# Designing a minibinder for an AMP-binding enzyme C-terminal domain-containing protein

The target is an AMP-binding enzyme C-terminal domain-containing protein.

Target sequence: MKVAGHRLGTYELESALVQHNTVAEAAVVGIPDEVKGEIPVAFVILRQGYQPNGELAKQLNDWVRERVGPIASLKNVYFVTQLPKTRSAKIMRRVVQAVAVGKPIGDVTTLEDEASVEEVKHAYTEFQKEVSR

Starting binder sequence: GEKERQRILASALFNFVLKFLRVEYKELKALKKDKKAKKAEKKERLRRKLNEAFYNFGMETVKLFKKNGFSKKEIKEFFKKALAKLEALQ

Predicted starting complex, target first:
Amino acid sequence: MKVAGHRLGTYELESALVQHNTVAEAAVVGIPDEVKGEIPVAFVILRQGYQPNGELAKQLNDWVRERVGPIASLKNVYFVTQLPKTRSAKIMRRVVQAVAVGKPIGDVTTLEDEASVEEVKHAYTEFQKEVSR
Amino acid sequence: GEKERQRILASALFNFVLKFLRVEYKELKALKKDKKAKKAEKKERLRRKLNEAFYNFGMETVKLFKKNGFSKKEIKEFFKKALAKLEALQ
């Protein structure tokens, strides 16, 4: 990805994150930014025994900058409980990015083509009845 | 403060959407492999599975938001945003 005119590898950022003793898994994706063109965002699964908080998010950002360099500042660190993976356990970063920016996932070989928007809307409608009571 | 509230909302949105998508796509894959079931039966199985997932993950999120002092209006708006994101990913 390109950040402020520099090439920045998502694998480098992810590798730096997983070296931190609190991090079990990490995915880094680029999102659009008006000033820098693209800016990295991290999705982090913490190891058991650690809790998400803003101070830890700052520590992870500082950690990445120290290991990769000053241009490697993450816009945000989001703590998640799971990441989408292929059958070979590779993180599906295209899916992570699509969720982050709100774009269609499209046809992927590991995903079914027959997603049903009607059934998703139905589930939402039924759930909203419960929350509104 | 406000920055921490926005982090909680954003993380909850990604967690909910990712968990829901995993259930949806796993079920769609299973339905595609099942060559015996009729179309109406497949639709009902998907509906039941997605209702269960939305309820389970939604209630987890509601508990998190109530613990963090989010209002009923904020919780309702969150799920409206979650639906919009799920629709955009189709």
């Amino acid at each position: 990805m390109k950040v402020a005119g520099h090439r920045l590898g998502t694998y480098e950022l992810e590798s730096a994150l997983v070296q931190h003793n609190t991090v079990a898994e990490a995915a880094v994706v680029g999102i659009p930014d008006e000033v820098k063109g693209e800016i990295p965002v991290a999705f982090v699964i913490l190891r058991q025994g650690y809790q998400p908080n803003g101070e830890l998010a700052k520590q992870l950002n500082d950690w990445v900058r120290e290991r990769v360099g000053p241009i490697a500042s993450l816009k945000n660190v989001y703590f998640v409980t799971q990441l989408p993976k292929t059958r070979s356990a590779k993180i599906m970063r295209r899916v992570v990015q699509a969720v982050a920016v709100g774009k269609p996932i499209g046809d992927v070989t590991t995903l079914e083509d027959e997603a049903s928007v009607e059934e998703v809307k139905h589930a939402y409608t039924e759930f909203q009845k419960e929350v509104s009571r | 403060g406000e920055k921490e509230r926005q982090r909680i909302l954003a993380s909850a949105l990604f967690n909910f959407v990712l968990k829901f998508l995993r259930v949806e796509y796993k079920e769609l894959k299973a339905l595609k492999k099942d060559k015996k079931a009729k179309k109406a039966e497949k639709k009902e199985r998907l509906r039941r599975k997605l209702n269960e997932a939305f309820y389970n993950f939604g209630m987890e999120t509601v508990k998190l938001f109530k613990k963090n002092g989010f209002s009923k209006k904020e919780i309702k708006e969150f799920f409206k945003k979650a639906l919009a994101k799920l629709e955009a990913l189709q």

Every structure and effect on binding described here comes from computation, not experiment.

## L18F

What happens when the binder's Leu18, in helix 1, becomes phenylalanine?

The modelled interface improves greatly. Leucine touches target Pro84 and Val99, whereas the ring also reaches Phe43, Val80, Leu83 and Val96, probably filling this hydrophobic pocket more completely. Binder Asn15 also gains a hydrogen bond to target Thr81. This becomes the working design.

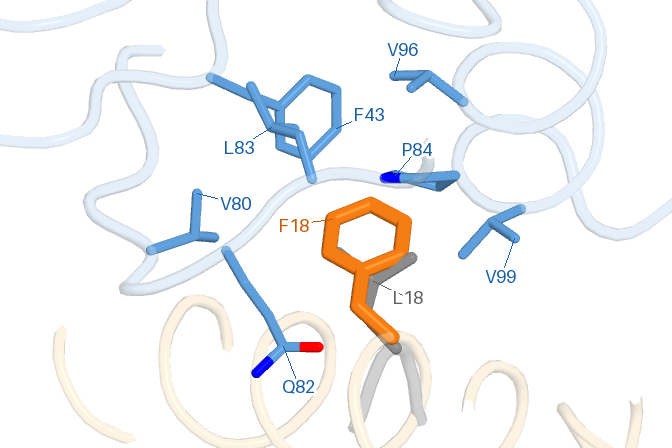
L18F beside target Phe43, Val80, Pro84 and Val99, with the old side chain gray, the new one orange and target residues blue. These views use one predicted model apiece and draw its polar contacts as dashes; the text follows the consensus of the predictions, so the two can differ.

## R7H, R47F and E87R

How does the binder respond to a mutation in each helix?

It is far less likely to bind, by the model. Arg7 originally rests against target Pro52 and Asn53, while binder Arg47 and Glu87 form salt bridges with target Glu119 and Lys121. Losing these charge pairs could matter, but no reliable complex emerges to show it. The mutations are dropped.

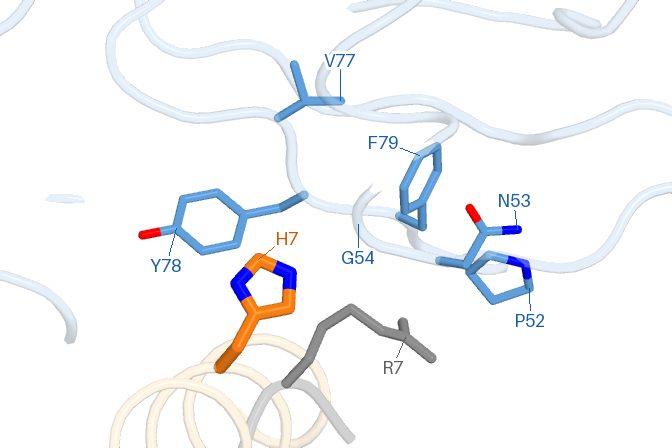
R7H near target Pro52, Asn53 and Phe79.

## N15G, K72S and K85Y

What follows from replacing these polar residues in helices 1 and 3?

The predicted effect is strongly negative, so the working design stays. Gly15 loses asparagine's hydrogen bonds to target Phe79 and Thr81. Tyr85 leans on target Val99 without lysine's bond to its backbone, and Ser72 gives up a faint contact with the target's C-terminus. The lost hydrogen bonds are plausible causes, though none is tested alone.

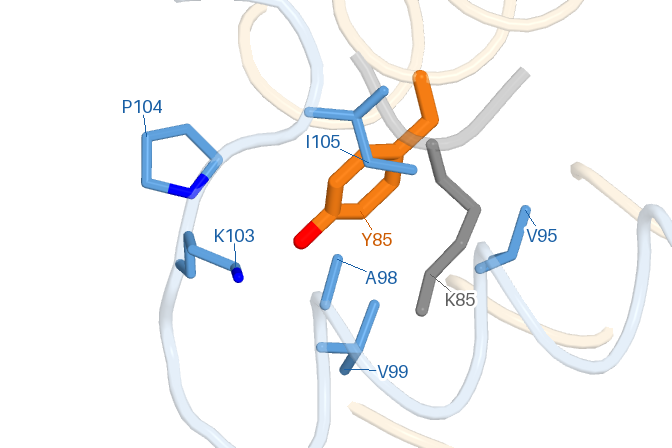
K85Y near target Ala98, Val99 and Ile105, with the old binder overlaid on the new pose.

## K29I

What does isoleucine do in place of helix 1's Lys29?

Predicted binding is essentially unchanged, and the mutation is not kept. Lysine lies near the like-charged target Arg87, while isoleucine makes no lasting contact. Any repulsion there seems minor.

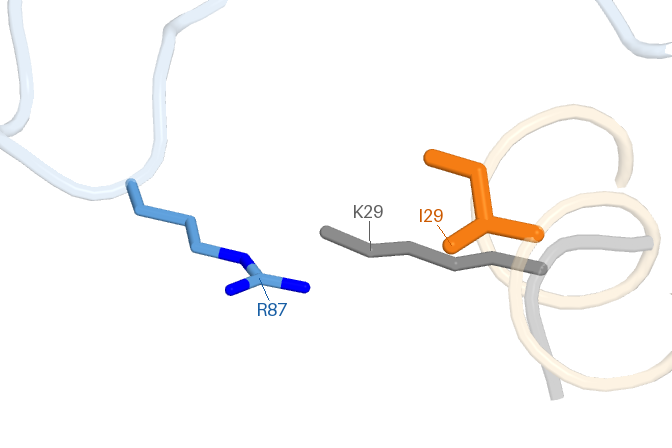
K29I beside target Arg87.

## E4R, K76E and L89K

How do charge changes in helices 1 and 3 fare?

The modelled interface deteriorates, and all are discarded. Leu89 packs against target Val99 and Ile105 and shares a backbone hydrogen bond with the latter. Lys89 loses these contacts and sits near target Lys121, a like charge. Glu76 loses lysine's packing on target Val131 and Ser132, and Arg4 loses a marginal contact. Any of these may contribute.

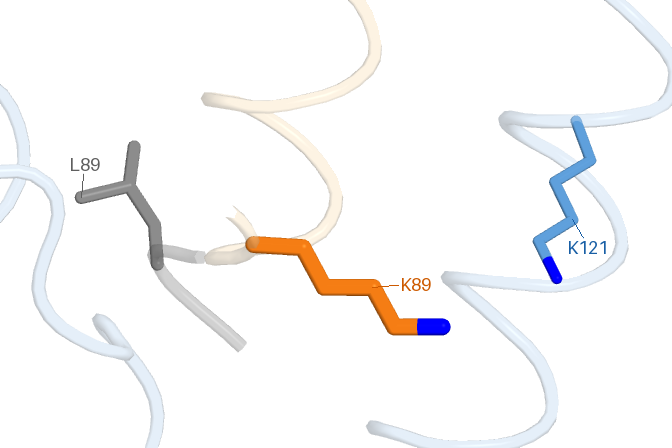
L89K near target Lys121, with the old binder overlaid on the new pose.

## F14L, M59V and Q90N

What comes of smaller side chains in helix 1, helix 2 and the tail?

The result is a much poorer predicted binder, with no dependable pose. In the working design, which stands, Phe14 nestles among target Phe43, Tyr78, Val99 and Ala100. Binder Met59 meets target Phe127, and binder Gln90 meets target Val117. Shorter replacements may leave gaps.

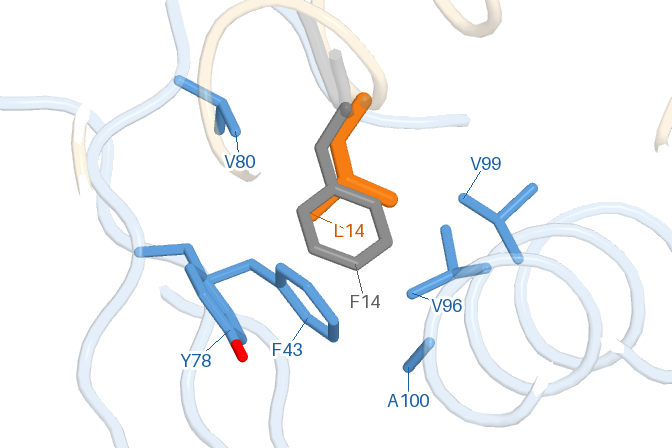
F14L among target Phe43, Tyr78, Val99 and Ala100.

## L46I, R47V and F79H

What if helix 2 takes two β-branched residues and helix 3 a histidine?

The combination is predicted to diminish binding sharply and is set aside. Ile46 loses leucine's contact with target Glu119. Val47 still touches that glutamate, but lacks arginine's salt bridge and its packing on target His122. His79 keeps phenylalanine's partners, target Tyr124 and Phe127, and adds a backbone hydrogen bond, so suspicion falls mainly on helix 2.

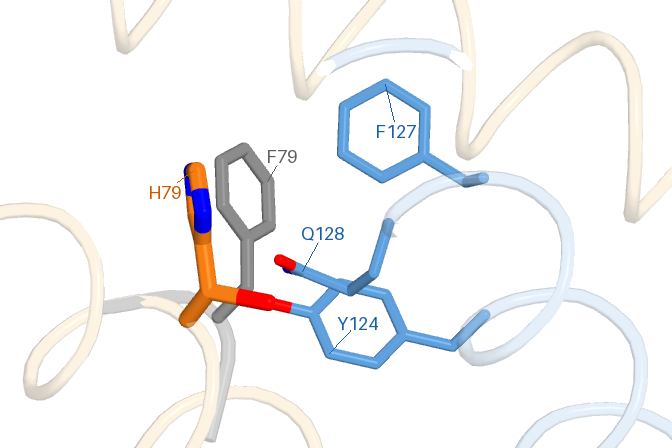
F79H beside target Tyr124, Phe127 and Gln128.

## F14Y, F18H and K19I

How does the model treat these neighboring mutations in helix 1?

Binding becomes much less likely, by the model, and no trustworthy pose forms. Both binder phenylalanines originally contact target Phe43 and Val99, and Lys19 lies against target Gln82. Burying polar groups in that greasy pocket is a reasonable, unproven explanation. The working design is retained.

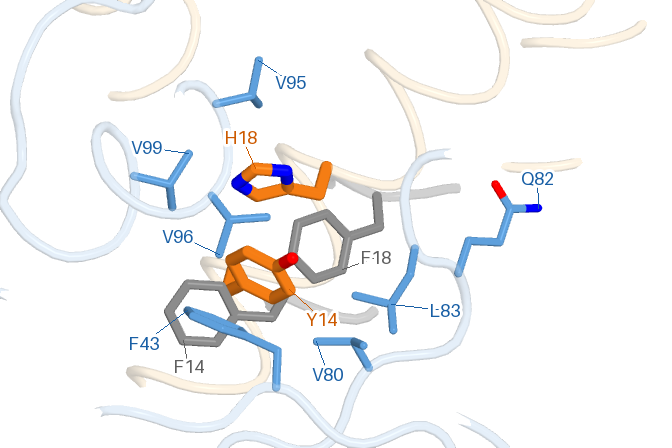
F14Y and F18H near target Phe43, Val80 and Val99.

## L83I

What is the effect of swapping helix 3's Leu83 for its isomer?

The predicted effect is negative, so leucine stays. It spans target Val120, Lys121 and Tyr124, whereas isoleucine reaches only Tyr124. Shape apparently matters as well as hydrophobicity.

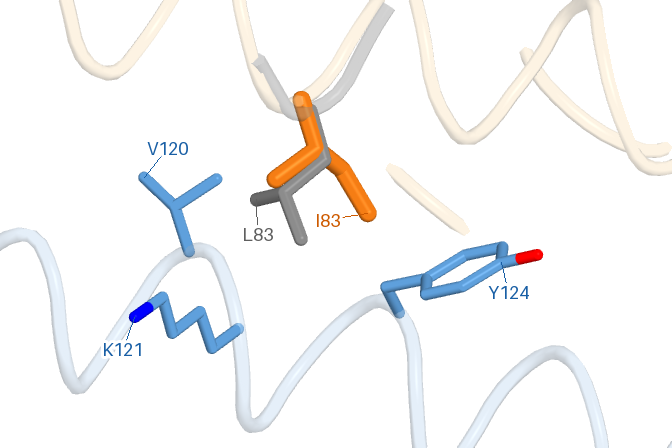
L83I beside target Val120, Lys121 and Tyr124.

## K43P

What happens with proline at position 43 of helix 2?

The modelled interface deteriorates severely, and Lys43 remains. Lysine forms a salt bridge with target Glu118 and packs against Glu119. Proline has no charge, only grazes Glu119 and may also distort the helix.

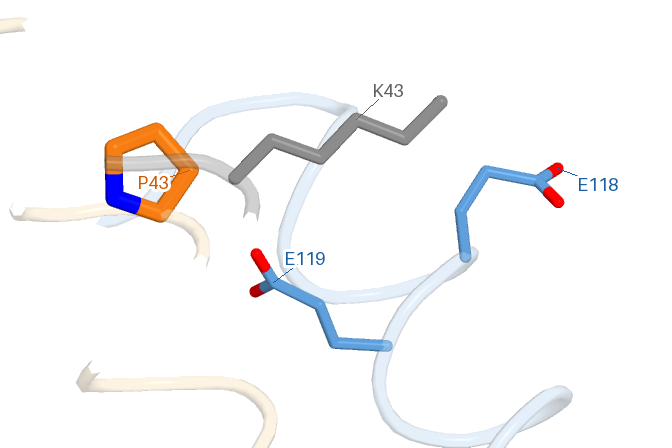
K43P near target Glu118 and Glu119.

## S11P and E24D

How does this pair in helix 1 perform?

It gives a far poorer predicted binder that cannot be placed with confidence. Ser11 originally hydrogen-bonds to the backbone of target Phe79, and Glu24 to target Ser116. Proline cannot donate serine's bond and may kink the helix, while aspartate has less reach. Neither is adopted.

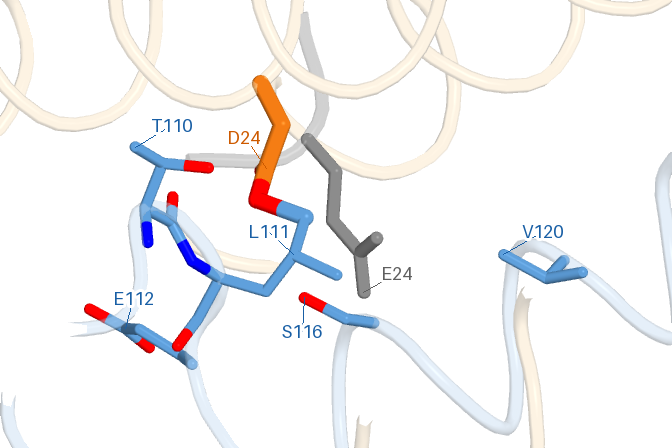
E24D near target Leu111, Ser116 and Val120.

## R7K

What does exchanging one positive residue for another do in helix 1?

R7K is predicted to diminish binding and is not kept. Arginine packs against target Pro52 and Asn53, but lysine finds no stable partner. Packing appears to count for more than charge here.

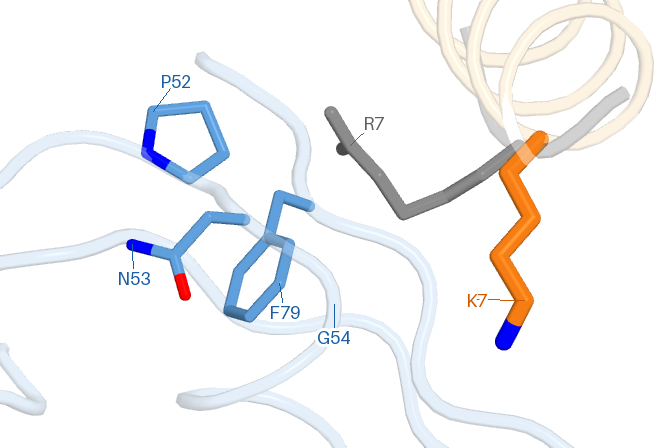
R7K near target Pro52, Asn53 and Phe79.

## R7M and Y25R

What if helix 1 loses an arginine at one site and gains one at another?

The pair is predicted to boost binding and enters the working design. Met7 keeps the contact with target Asn53 and trades Pro52 for Phe79, a suitable partner for a nonpolar chain. Position 25 exchanges packing on target Val108 for a salt bridge with Asp107. Either mutation, or both, could be responsible.

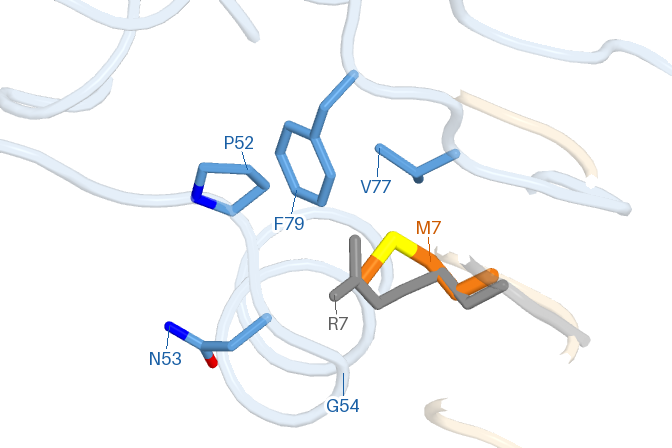
R7M near target Pro52, Asn53 and Phe79.

## L46G

What follows from removing the side chain of helix 2's Leu46?

The predicted effect is heavily negative, so leucine is retained. It packs against target Ala115, Ser116 and Glu119, and glycine holds none of them. The salt bridge from binder Arg25 to target Asp107 also vanishes, suggesting a wider shift.

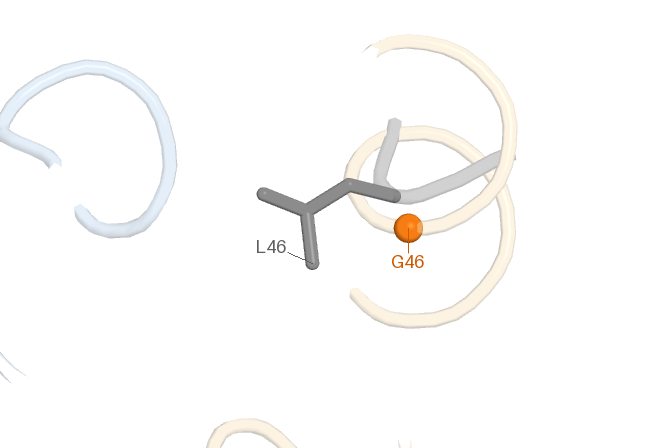
L46G, with the old binder overlaid on the new pose and no target residue close enough to draw.

## Q6E, E24L and F54W

How do these mutations in helices 1 and 2 affect the complex?

The modelled interface improves, and all are carried forward. Trp54 keeps phenylalanine's partners, target Ala123, Tyr124 and Phe127, perhaps covering them more fully. Leu24 gives up the hydrogen bond to target Ser116 and only brushes it and Val120, while position 6 stays off the interface. Binder Ala88 and Leu89 gain packing on target Gly102 and Ala98, respectively. The contacts single out no cause.

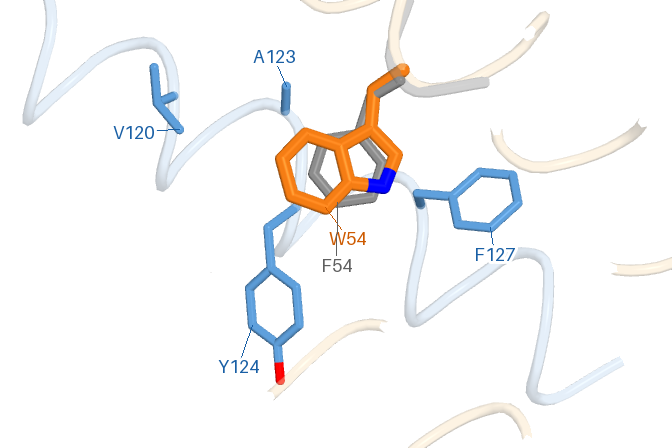
F54W beside target Ala123, Tyr124 and Phe127.

## L89I

What does isoleucine do at position 89, at the end of helix 3?

The predicted effect is about neutral, and leucine stays. Isoleucine loses target Ala98 but preserves the packing on Val99 and Ile105 and the backbone hydrogen bond to Ile105, which seem to matter more.

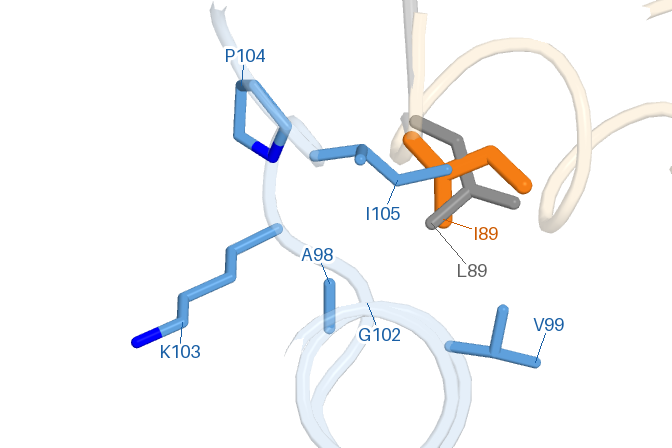
L89I near target Ala98, Val99 and Ile105.

## L89G

And what does glycine do at the same position?

It makes a poorer predicted binder and is dropped. Glycine only skims target Pro104 and Ile105, losing leucine's packing and backbone hydrogen bond. Together with the isoleucine and lysine designs, this suggests that the site favors a sizeable hydrophobic side chain.

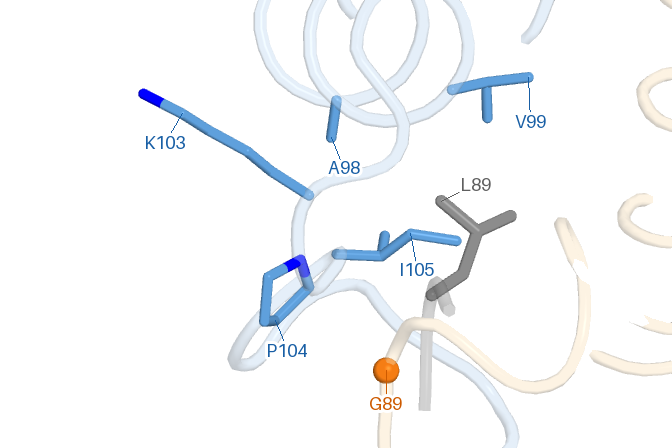
L89G near target Val99, Pro104 and Ile105.

## The final design

The best design combines Q6E, R7M, L18F, E24L, Y25R and F54W. It is a far better predicted binder than the starting sequence, with a confidently modelled interface.

Final binder sequence: GEKEREMILASALFNFVFKFLRVLRKELKALKKDKKAKKAEKKERLRRKLNEAWYNFGMETVKLFKKNGFSKKEIKEFFKKALAKLEALQ

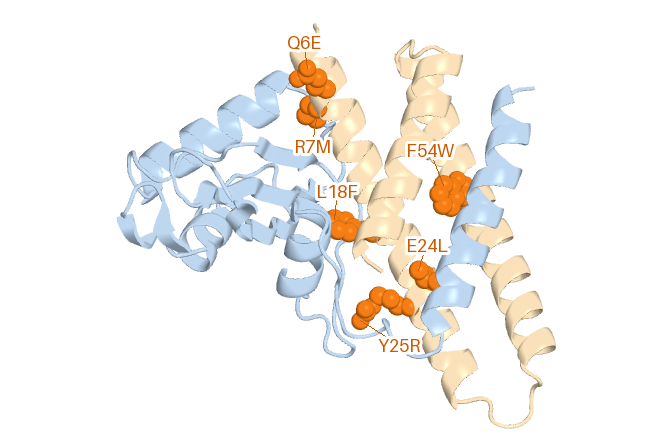
The final complex, with the target pale blue, the binder pale orange and side chains that differ from the start as orange spheres.

## What this target wants from a binder

The predictions favor nonpolar rings on the patch around target Phe43 and Val99. Binder Phe18 has the clearest support, with Phe14 alongside it and leucine or isoleucine at binder position 89 against target Val99 and Ile105. Nearby, binder Ser11 and Asn15 supply hydrogen bonds to target Phe79 and Thr81.

Along the target's C-terminal helix, the model favors leucine at binder positions 46 and 83, with binder Trp54 and Phe79 covering target Tyr124 and Phe127. Positive side chains suit the acidic sites: binder Lys43 pairs with target Glu118, Arg47 with Glu119 and Arg25 with Asp107. Met7, Arg25 and Trp54 arrive only in combinations, so their individual worth is uncertain.

The predictions argue against proline in the contacting helices, glycine at packing positions, isoleucine at binder position 83 and lysine at position 7. More tentatively, they disfavor polar or smaller replacements for Phe14 and Phe18, and a charge at position 89.